# Fitting a nanobody to the strands and loops of RlpA

How does a protein take hold of a surface where oily side chains and charged ones lie side by side? Covering the oily groups is favorable, but each charge covered along with them gives up water and needs a partner in return. That is the problem posed by a stretch of strands and loops on our target, the probable endolytic peptidoglycan transglycosylase RlpA from bacteria. Every structure and outcome here comes from computation, and nothing has been measured.

Here is the target: MYQFYETGNGSWYGKELHGRATASGERFNMNEYTAAHKYLPFGTIVEVTNINTGKMVTARINDRGPFRHGRVLDLSSKAFSAIANTSQGVIPMEIRIVSYPQLSTQ

Our binder, a nanobody, starts as: QVQLVESGGGLVQAEGSLRLSCLVSGDGFERSLLGWYRQAPGKQREFVARIFGEDYIEYADSVRGRFTISKDNSKKTLYLQMGSLQPEDTAVYYCRLLFLGDYWGQGTQVTVSS

Folding the sequences together gives this model.
């Protein structure tokens, strides 16, 4: 079982953001398993559980946000679809750390 | 259940090349953090390279520029192309998969003679 980090409501990126730059400098690809988080280092791999169903997905943090009060994570469309129907919009999520980035120096 | 089987190891001369493969049976290949680690005799297991998704790749400094990690989702196979091999690359190489657990292969021996 991976290390617990956080729980809270989360959602997903709309397709209109596909191809736009993320805070990490990567371009958002809605078909990759990525996520936005306010604080986790870019490159962190998280396990995200839909609390209502127990379904899980792995995603890489490459962006900042969501900055909306009460939200903890926005998933790519691909990642969100693995754990919920996108029509649900917002679901309760549990976030666990799979791995922080492998760094050769500080 | 996830199983990982490495292949492609062997004995090779310094400056030579090898390609390692890791075949994954079971679920989770596309969604996982996949990596190569190695353990030389008397040393701790160390990170070599890892890939997440299509394009997110990290290398240990000691192998950057010489080794290339890649994967083929349709074949559920992770690769490590090793070039410019040196005696210090001698180790057992392990495949690792992180998705709903932490899974390791049994390893494949790479021996680089001078």
């Amino acid at each position: 079982m991976y290390q617990f980090y956080e729980t809270g409501n989360g959602s997903w990126y709309g397709k209109e953001l596909h191809g736009r730059a993320t805070a990490s400098g990567e371009r958002f690809n809605m078909n990759e398993y990525t996520a936005a988080h306010k604080y986790l280092p870019f490159g962190t791999i998280v396990e995200v559980t839909n609390i209502n169903t127990g379904k899980m997905v792995t995603a890489r943090i490459n962006d900042r946000g969501p900055f909306r009060h009460g939200r903890v994570l926005d998933l790519s469309s691909k990642a969100f679809s693995a754990i919920a129907n996108t029509s649900q919009g917002v679901i309760p999520m549990e976030i666990r750390i799979v791995s922080y980035p492998q760094l050769s120096t500080q | 259940q996830v199983q990982l089987v490495e292949s492609g190891g062997g004995l090779v001369q310094a400056e030579g090349s090898l390609r390692l493969s890791c075949l994954v049976s079971g679920d989770g290949f596309e969604r996982s953090l996949l990596g190569w680690y190695r353990q030389a005799p008397g040393k701790q297991r160390e990170f070599v390279a890892r890939i997440f998704g299509e394009d997110y790749i990290e290398y240990a400094d000691s192998v950057r520029g010489r080794f290339t990690i890649s994967k083929d989702n349709s074949k559920k196979t992770l690769y490590l192309q090793m070039g410019s091999l040196q005696p210090e690359d001698t180790a057992v190489y392990y495949c690792r998969l992180l998705f709903l657990g932490d899974y390791w292969g049994q390893g494949t021996q790479v021996t680089v003679s001078s």

Positions are counted straight along each chain, without an antibody numbering scheme. A script picks the replacements, and each trial is built on the running best and compared with it.

## The three CDR loops

The starting nanobody has no dependable predicted position on RlpA, so we begin without contacts to read.

Trial 1 changes L to K at position 33 in CDR1 and Y to Q at position 56 in CDR2, and it ranks worse. Both replacements trade hydrophobic surface for polar groups. With the placement uncertain before and after, we cannot tie the decline to a contact or to either replacement alone.

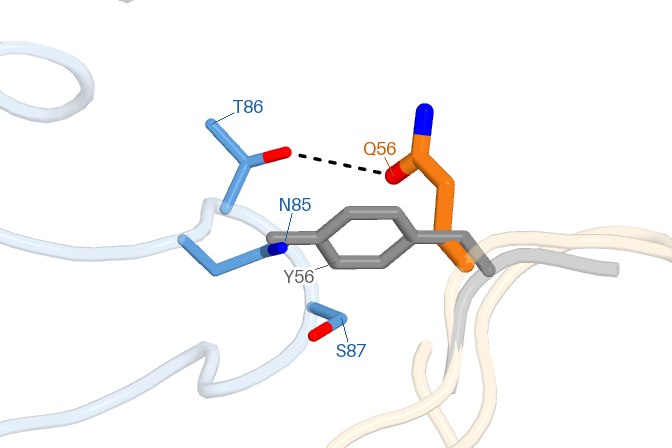
Y to Q at binder position 56, with the old binder laid onto the new pose, shows the old side chain in gray, the new one in orange and target N85, T86 and S87 in blue. The close-ups each come from a single predicted structure, whose polar contacts are dashed; the text follows the consensus of the predictions, so the two can differ.

In trial 2, G to A at position 53 in CDR2 comes with F to Y at position 99 in CDR3, and the pair ranks worse. Alanine restricts a flexible backbone, while tyrosine adds a hydroxyl to a ring. The binder still has no settled position, so the cause stays open.

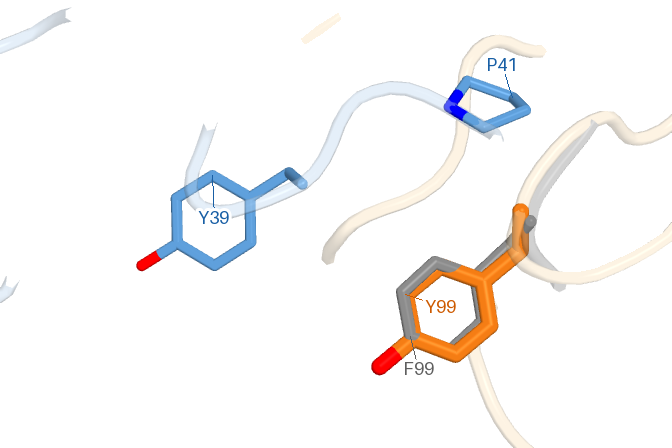
F to Y at binder position 99 appears near target Y39 and P41, with the old binder laid onto the new pose.

Trial 3, L to W at position 98 in CDR3, also ranks worse. A branched aliphatic side chain becomes a broad double ring, and the extra hydrophobic area brings no trustworthy interface.

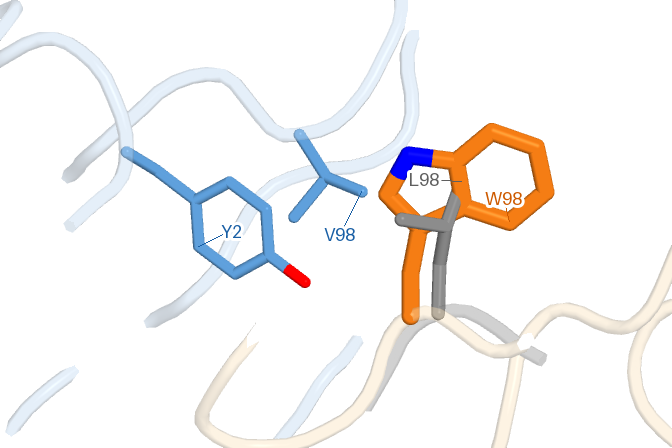
L to W at binder position 98 is shown with target Y2 and V98.

Further along CDR3, trial 4 makes G to K at position 101 and D to I at position 102, for a worse ranking. The loop loses a flexible residue and an acid, becoming bulkier and more positive. No reliable contacts tell us which of these matters.

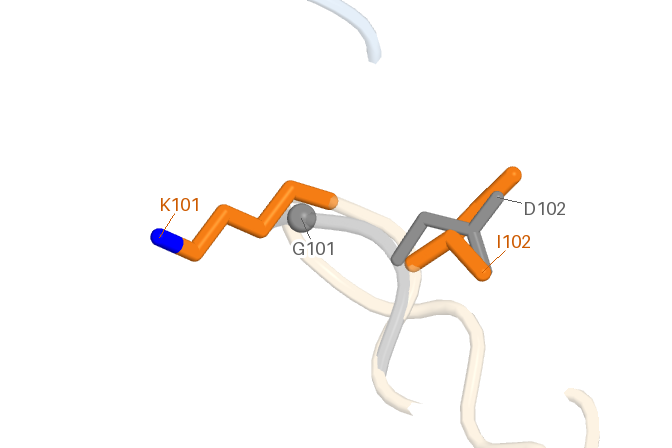
G to K at binder position 101 and D to I at position 102 are shown with the old binder laid onto the new pose and no target residue close enough to draw.

With Y to K at position 56, trial 5 ranks worse. This time the CDR2 tyrosine is replaced alone, which suggests that its ring is preferable to a flexible cation, although the uncertain placement cannot show why.

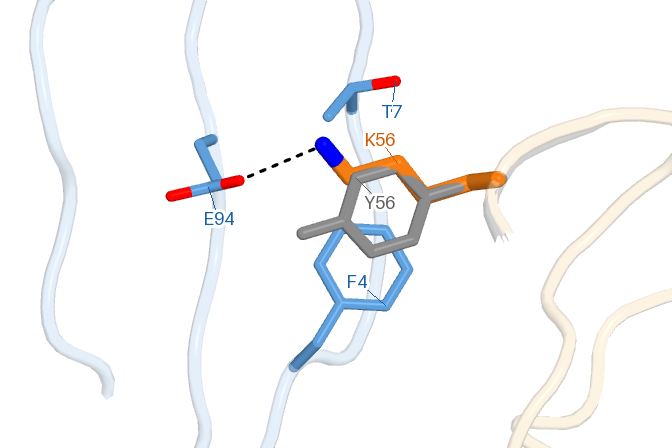
Y to K at binder position 56 appears beside target F4, T7 and E94, with the old binder laid onto the new pose.

Trial 6 makes L to F at position 98 and ranks worse, again without a settled position. Both aromatic replacements at this CDR3 site trail leucine, so perhaps a smaller aliphatic shape suits it. The starting design remains the running best.

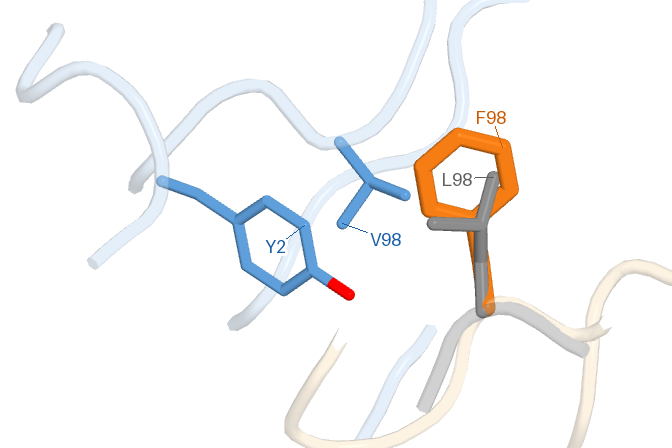
L to F at binder position 98 is shown with target Y2 and V98.

## CDR1, CDR2 and the target's strands

Trial 7 changes E to R at position 54 in CDR2, and the design ranks far better. We now have a well-defined predicted complex. Binder R54 lies against target E32, forms a salt bridge with it and adds a backbone hydrogen bond to it. In this arrangement the original glutamate would put an acid beside an acid, so reversing the charge plausibly turns repulsion into attraction. R54 is carried forward.

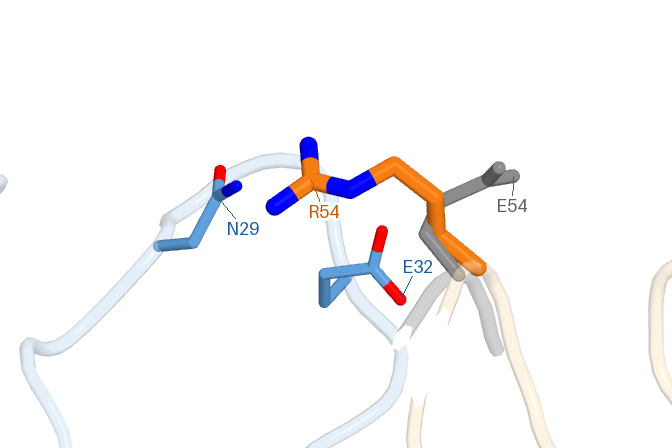
E to R at binder position 54 is shown with target N29 and E32.

Trial 8 combines L to I at position 33 with I to T at position 57, and it ranks far worse. In the running best, L33 of CDR1 rests against target I45 on a strand, while I57 of CDR2 has no consistent target partner. The variant loses its defined placement. Isoleucine branches closer to the backbone than leucine and may meet I45 poorly, but threonine could also unsettle CDR2 from within, and the trial cannot separate the two.

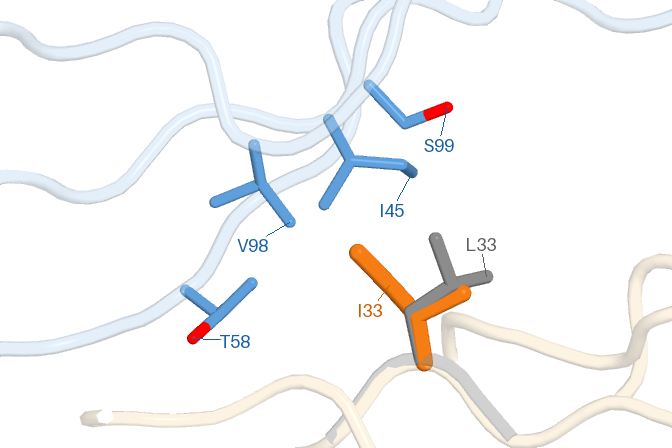
L to I at binder position 33 appears with target I45, T58, V98 and S99, with the variant laid onto the earlier design's pose.

R to M at position 31 in CDR1 gives trial 9 a better ranking. The arginine touches target Y33, hydrogen bonds to the backbone of target M56 and uses its own backbone to bond with target T58. In this model methionine shows neither bond, but it keeps Y33 and reaches target V57. An uncharged, pliable chain probably suits those hydrophobic neighbors, with no charge to pull out of water. M31 joins the running best.

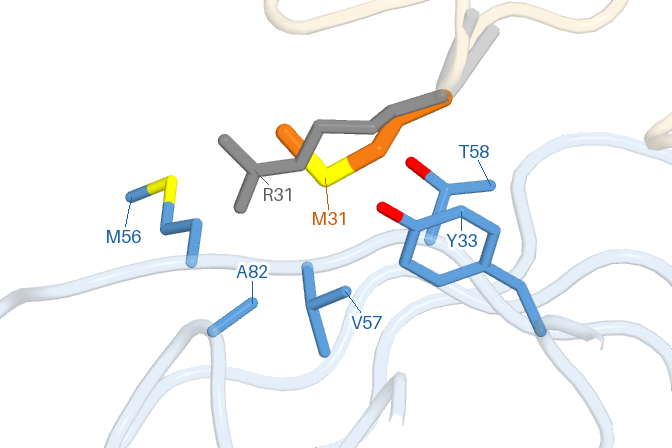
R to M at binder position 31 is shown among target Y33, M56, V57, T58 and A82.

Trial 10 makes F to W at position 52 in CDR2 and ranks far worse. The phenylalanine nestles among target Y33, I45, T58, A59 and R60, whereas with tryptophan the complex is no longer well defined. A ring with such close neighbors may simply have no room to grow.

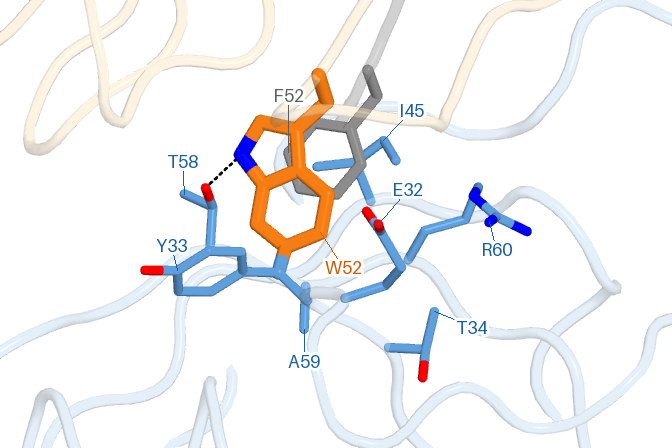
F to W at binder position 52 is shown among target E32, Y33, T34, I45, T58, A59 and R60.

In trial 11, F to M at position 52 ranks far worse as well. Methionine is hydrophobic and flexible, yet the same set of contacts gives way to an uncertain placement. Excess bulk cannot explain both results, so the likelier reading is that this patch prefers a flat ring of phenylalanine's size. F52 stays.

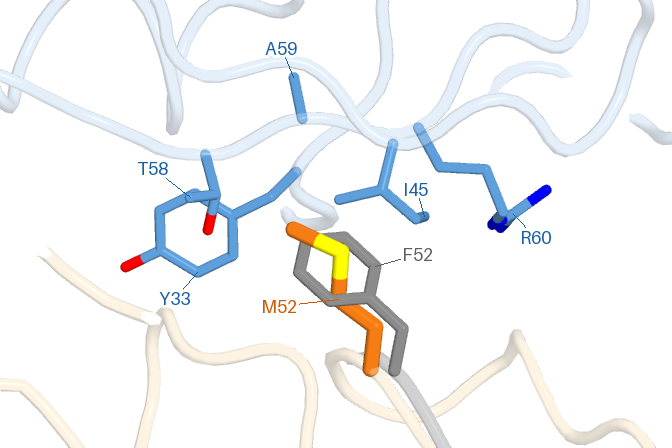
F to M at binder position 52 is shown among target Y33, I45, T58, A59 and R60.

## The flanks of the interface

Trial 12 pairs Y to K at position 59 in CDR2 with L to K at position 100 in CDR3, and the result ranks better. Position 59 has no persistent target contact with either side chain. At position 100, lysine keeps leucine's backbone hydrogen bond to target Y2 and its contact with target M56, presumably through the hydrocarbon part of its chain. Meanwhile, binder F99 loses touch with target T58. These contacts do not explain the gain, and we carry both lysines forward without crediting either.

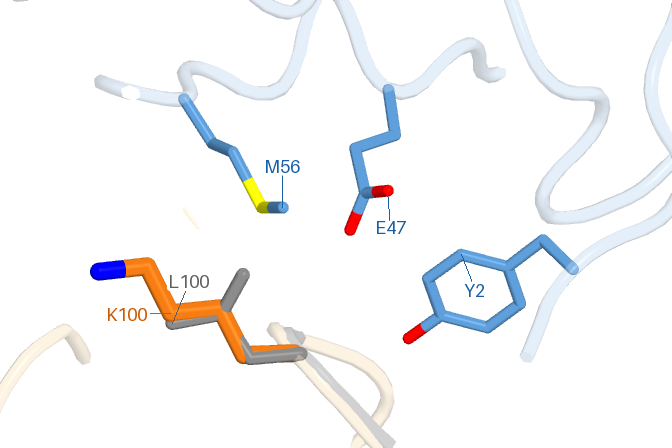
L to K at binder position 100 is shown with target Y2, E47 and M56.

Within CDR2, trial 13 changes Y to W at position 56 and E to N at position 58, and it ranks worse. Tryptophan lies against target G43 and R60, just as tyrosine does. Asparagine, however, gives up glutamate's contacts with target P101 and Q102, including a hydrogen bond to the Q102 backbone. Over in CDR3, L98 gains contact with target Y2 while K100 loses its backbone bond to that residue. The shorter, neutral asparagine may fail to reach the target loop, though the tryptophan could share the blame.

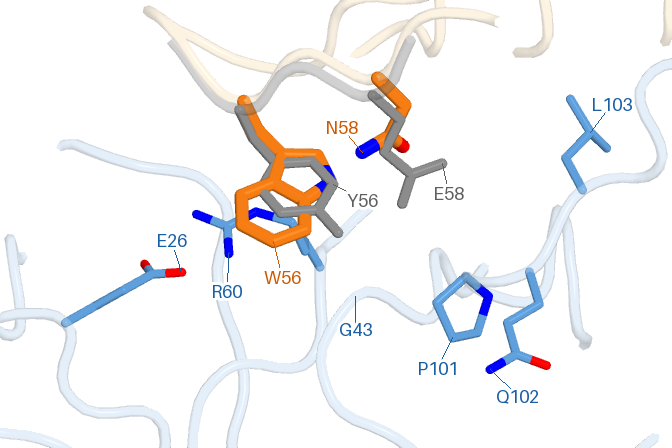
Y to W at binder position 56 and E to N at position 58 are shown with target E26, G43, R60, P101, Q102 and L103.

G to Y at position 28 in CDR1 leaves trial 14 ranking about the same. Neither residue engages the target consistently, so the added ring seems to have nothing to cover. Binder F99 regains its contact with target T58 without evident benefit, and the running best keeps its glycine.

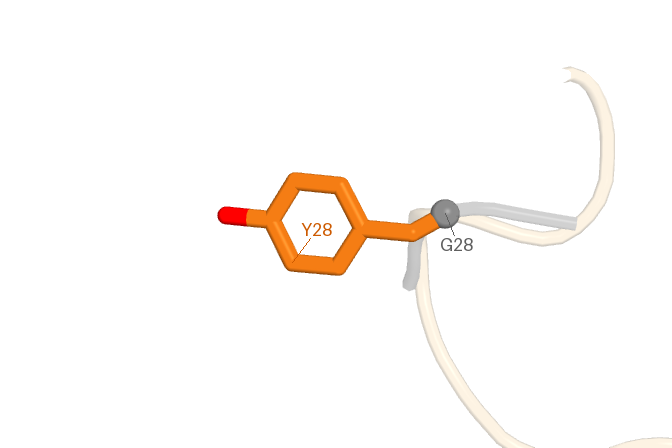
G to Y at binder position 28 is shown with no target residue close enough to draw.

Trial 15 makes M to P at position 31 in CDR1 and K to L at position 100 in CDR3, and it ranks far worse. Proline keeps the contact with target Y33 and a backbone hydrogen bond to target T58, which M31 also makes in the running best, but it loses target V57. Leucine still touches target M56 but lacks the backbone bond to target Y2. Elsewhere, binder F99 picks up T58, while binder E30 loses both Y33 and its salt bridge to target K78. Since leucine supports the Y2 bond in an earlier design, we might suspect that proline's rigid ring distorts CDR1, but its effect is not isolated.

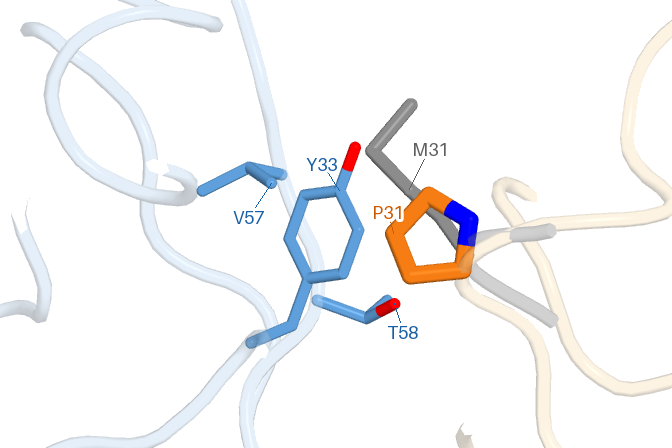
M to P at binder position 31 is shown with target Y33, V57 and T58.

In trial 16, Y to I at position 56 in CDR2 ranks far worse. Tyrosine covers target G43 and R60, and with isoleucine the binder has no dependable placement. A flat ring can lie over a glycine and along an arginine in a way that a branched chain probably cannot. That reading fits tryptophan keeping these contacts, and it agrees with the less informative glutamine and lysine trials.

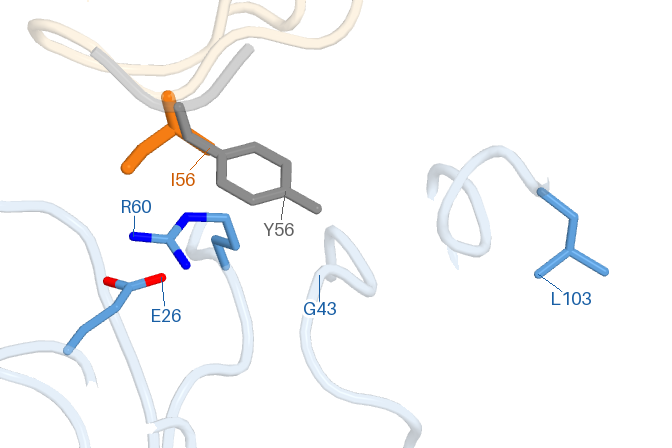
Y to I at binder position 56 is shown with target E26, G43, R60 and L103.

## The whole interface

The best design overall comes from trial 12. It carries R to M at position 31, E to R at position 54, Y to K at position 59 and L to K at position 100. It ranks far better than the start, and its interface is predicted with confidence.

Its sequence is: QVQLVESGGGLVQAEGSLRLSCLVSGDGFEMSLLGWYRQAPGKQREFVARIFGRDYIEKADSVRGRFTISKDNSKKTLYLQMGSLQPEDTAVYYCRLLFKGDYWGQGTQVTVSS

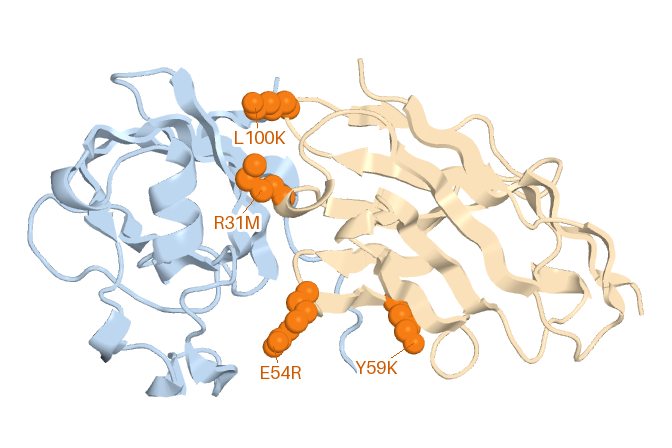
The final complex shows the target in pale blue and the binder in pale orange, with side chains that differ from the start as orange spheres.

So what does RlpA want from a binder? In CDR2, the predictions favor a positive arginine at position 54 facing target E32, phenylalanine at 52 against the strands, and an aromatic ring at 56 over target G43 and R60. In CDR1 they favor a flexible hydrophobic side chain at 31, beside target Y33 and V57. Paired replacements give weaker support for keeping binder L33 against target I45, E58 at the backbone of target Q102, and E30 opposite target K78.

CDR3 holds target Y2 through backbone hydrogen bonds from positions 99 to 101, with leucine at 98 meeting target V98. Other modelled contacts remain untested: binder R50 reaches target S99, Y100 and Q102, while framework residues F47 and D61 meet target Q102 and S104, respectively.

The predictions argue against an acid at binder position 54, a larger ring or a flexible chain at 52, and loss of the ring at 56. More tentatively, they discourage aromatics at 98 and proline at 31. On this surface they favor matched charges and closely matched shapes, because one hydrophobic side chain often fails to stand in for another.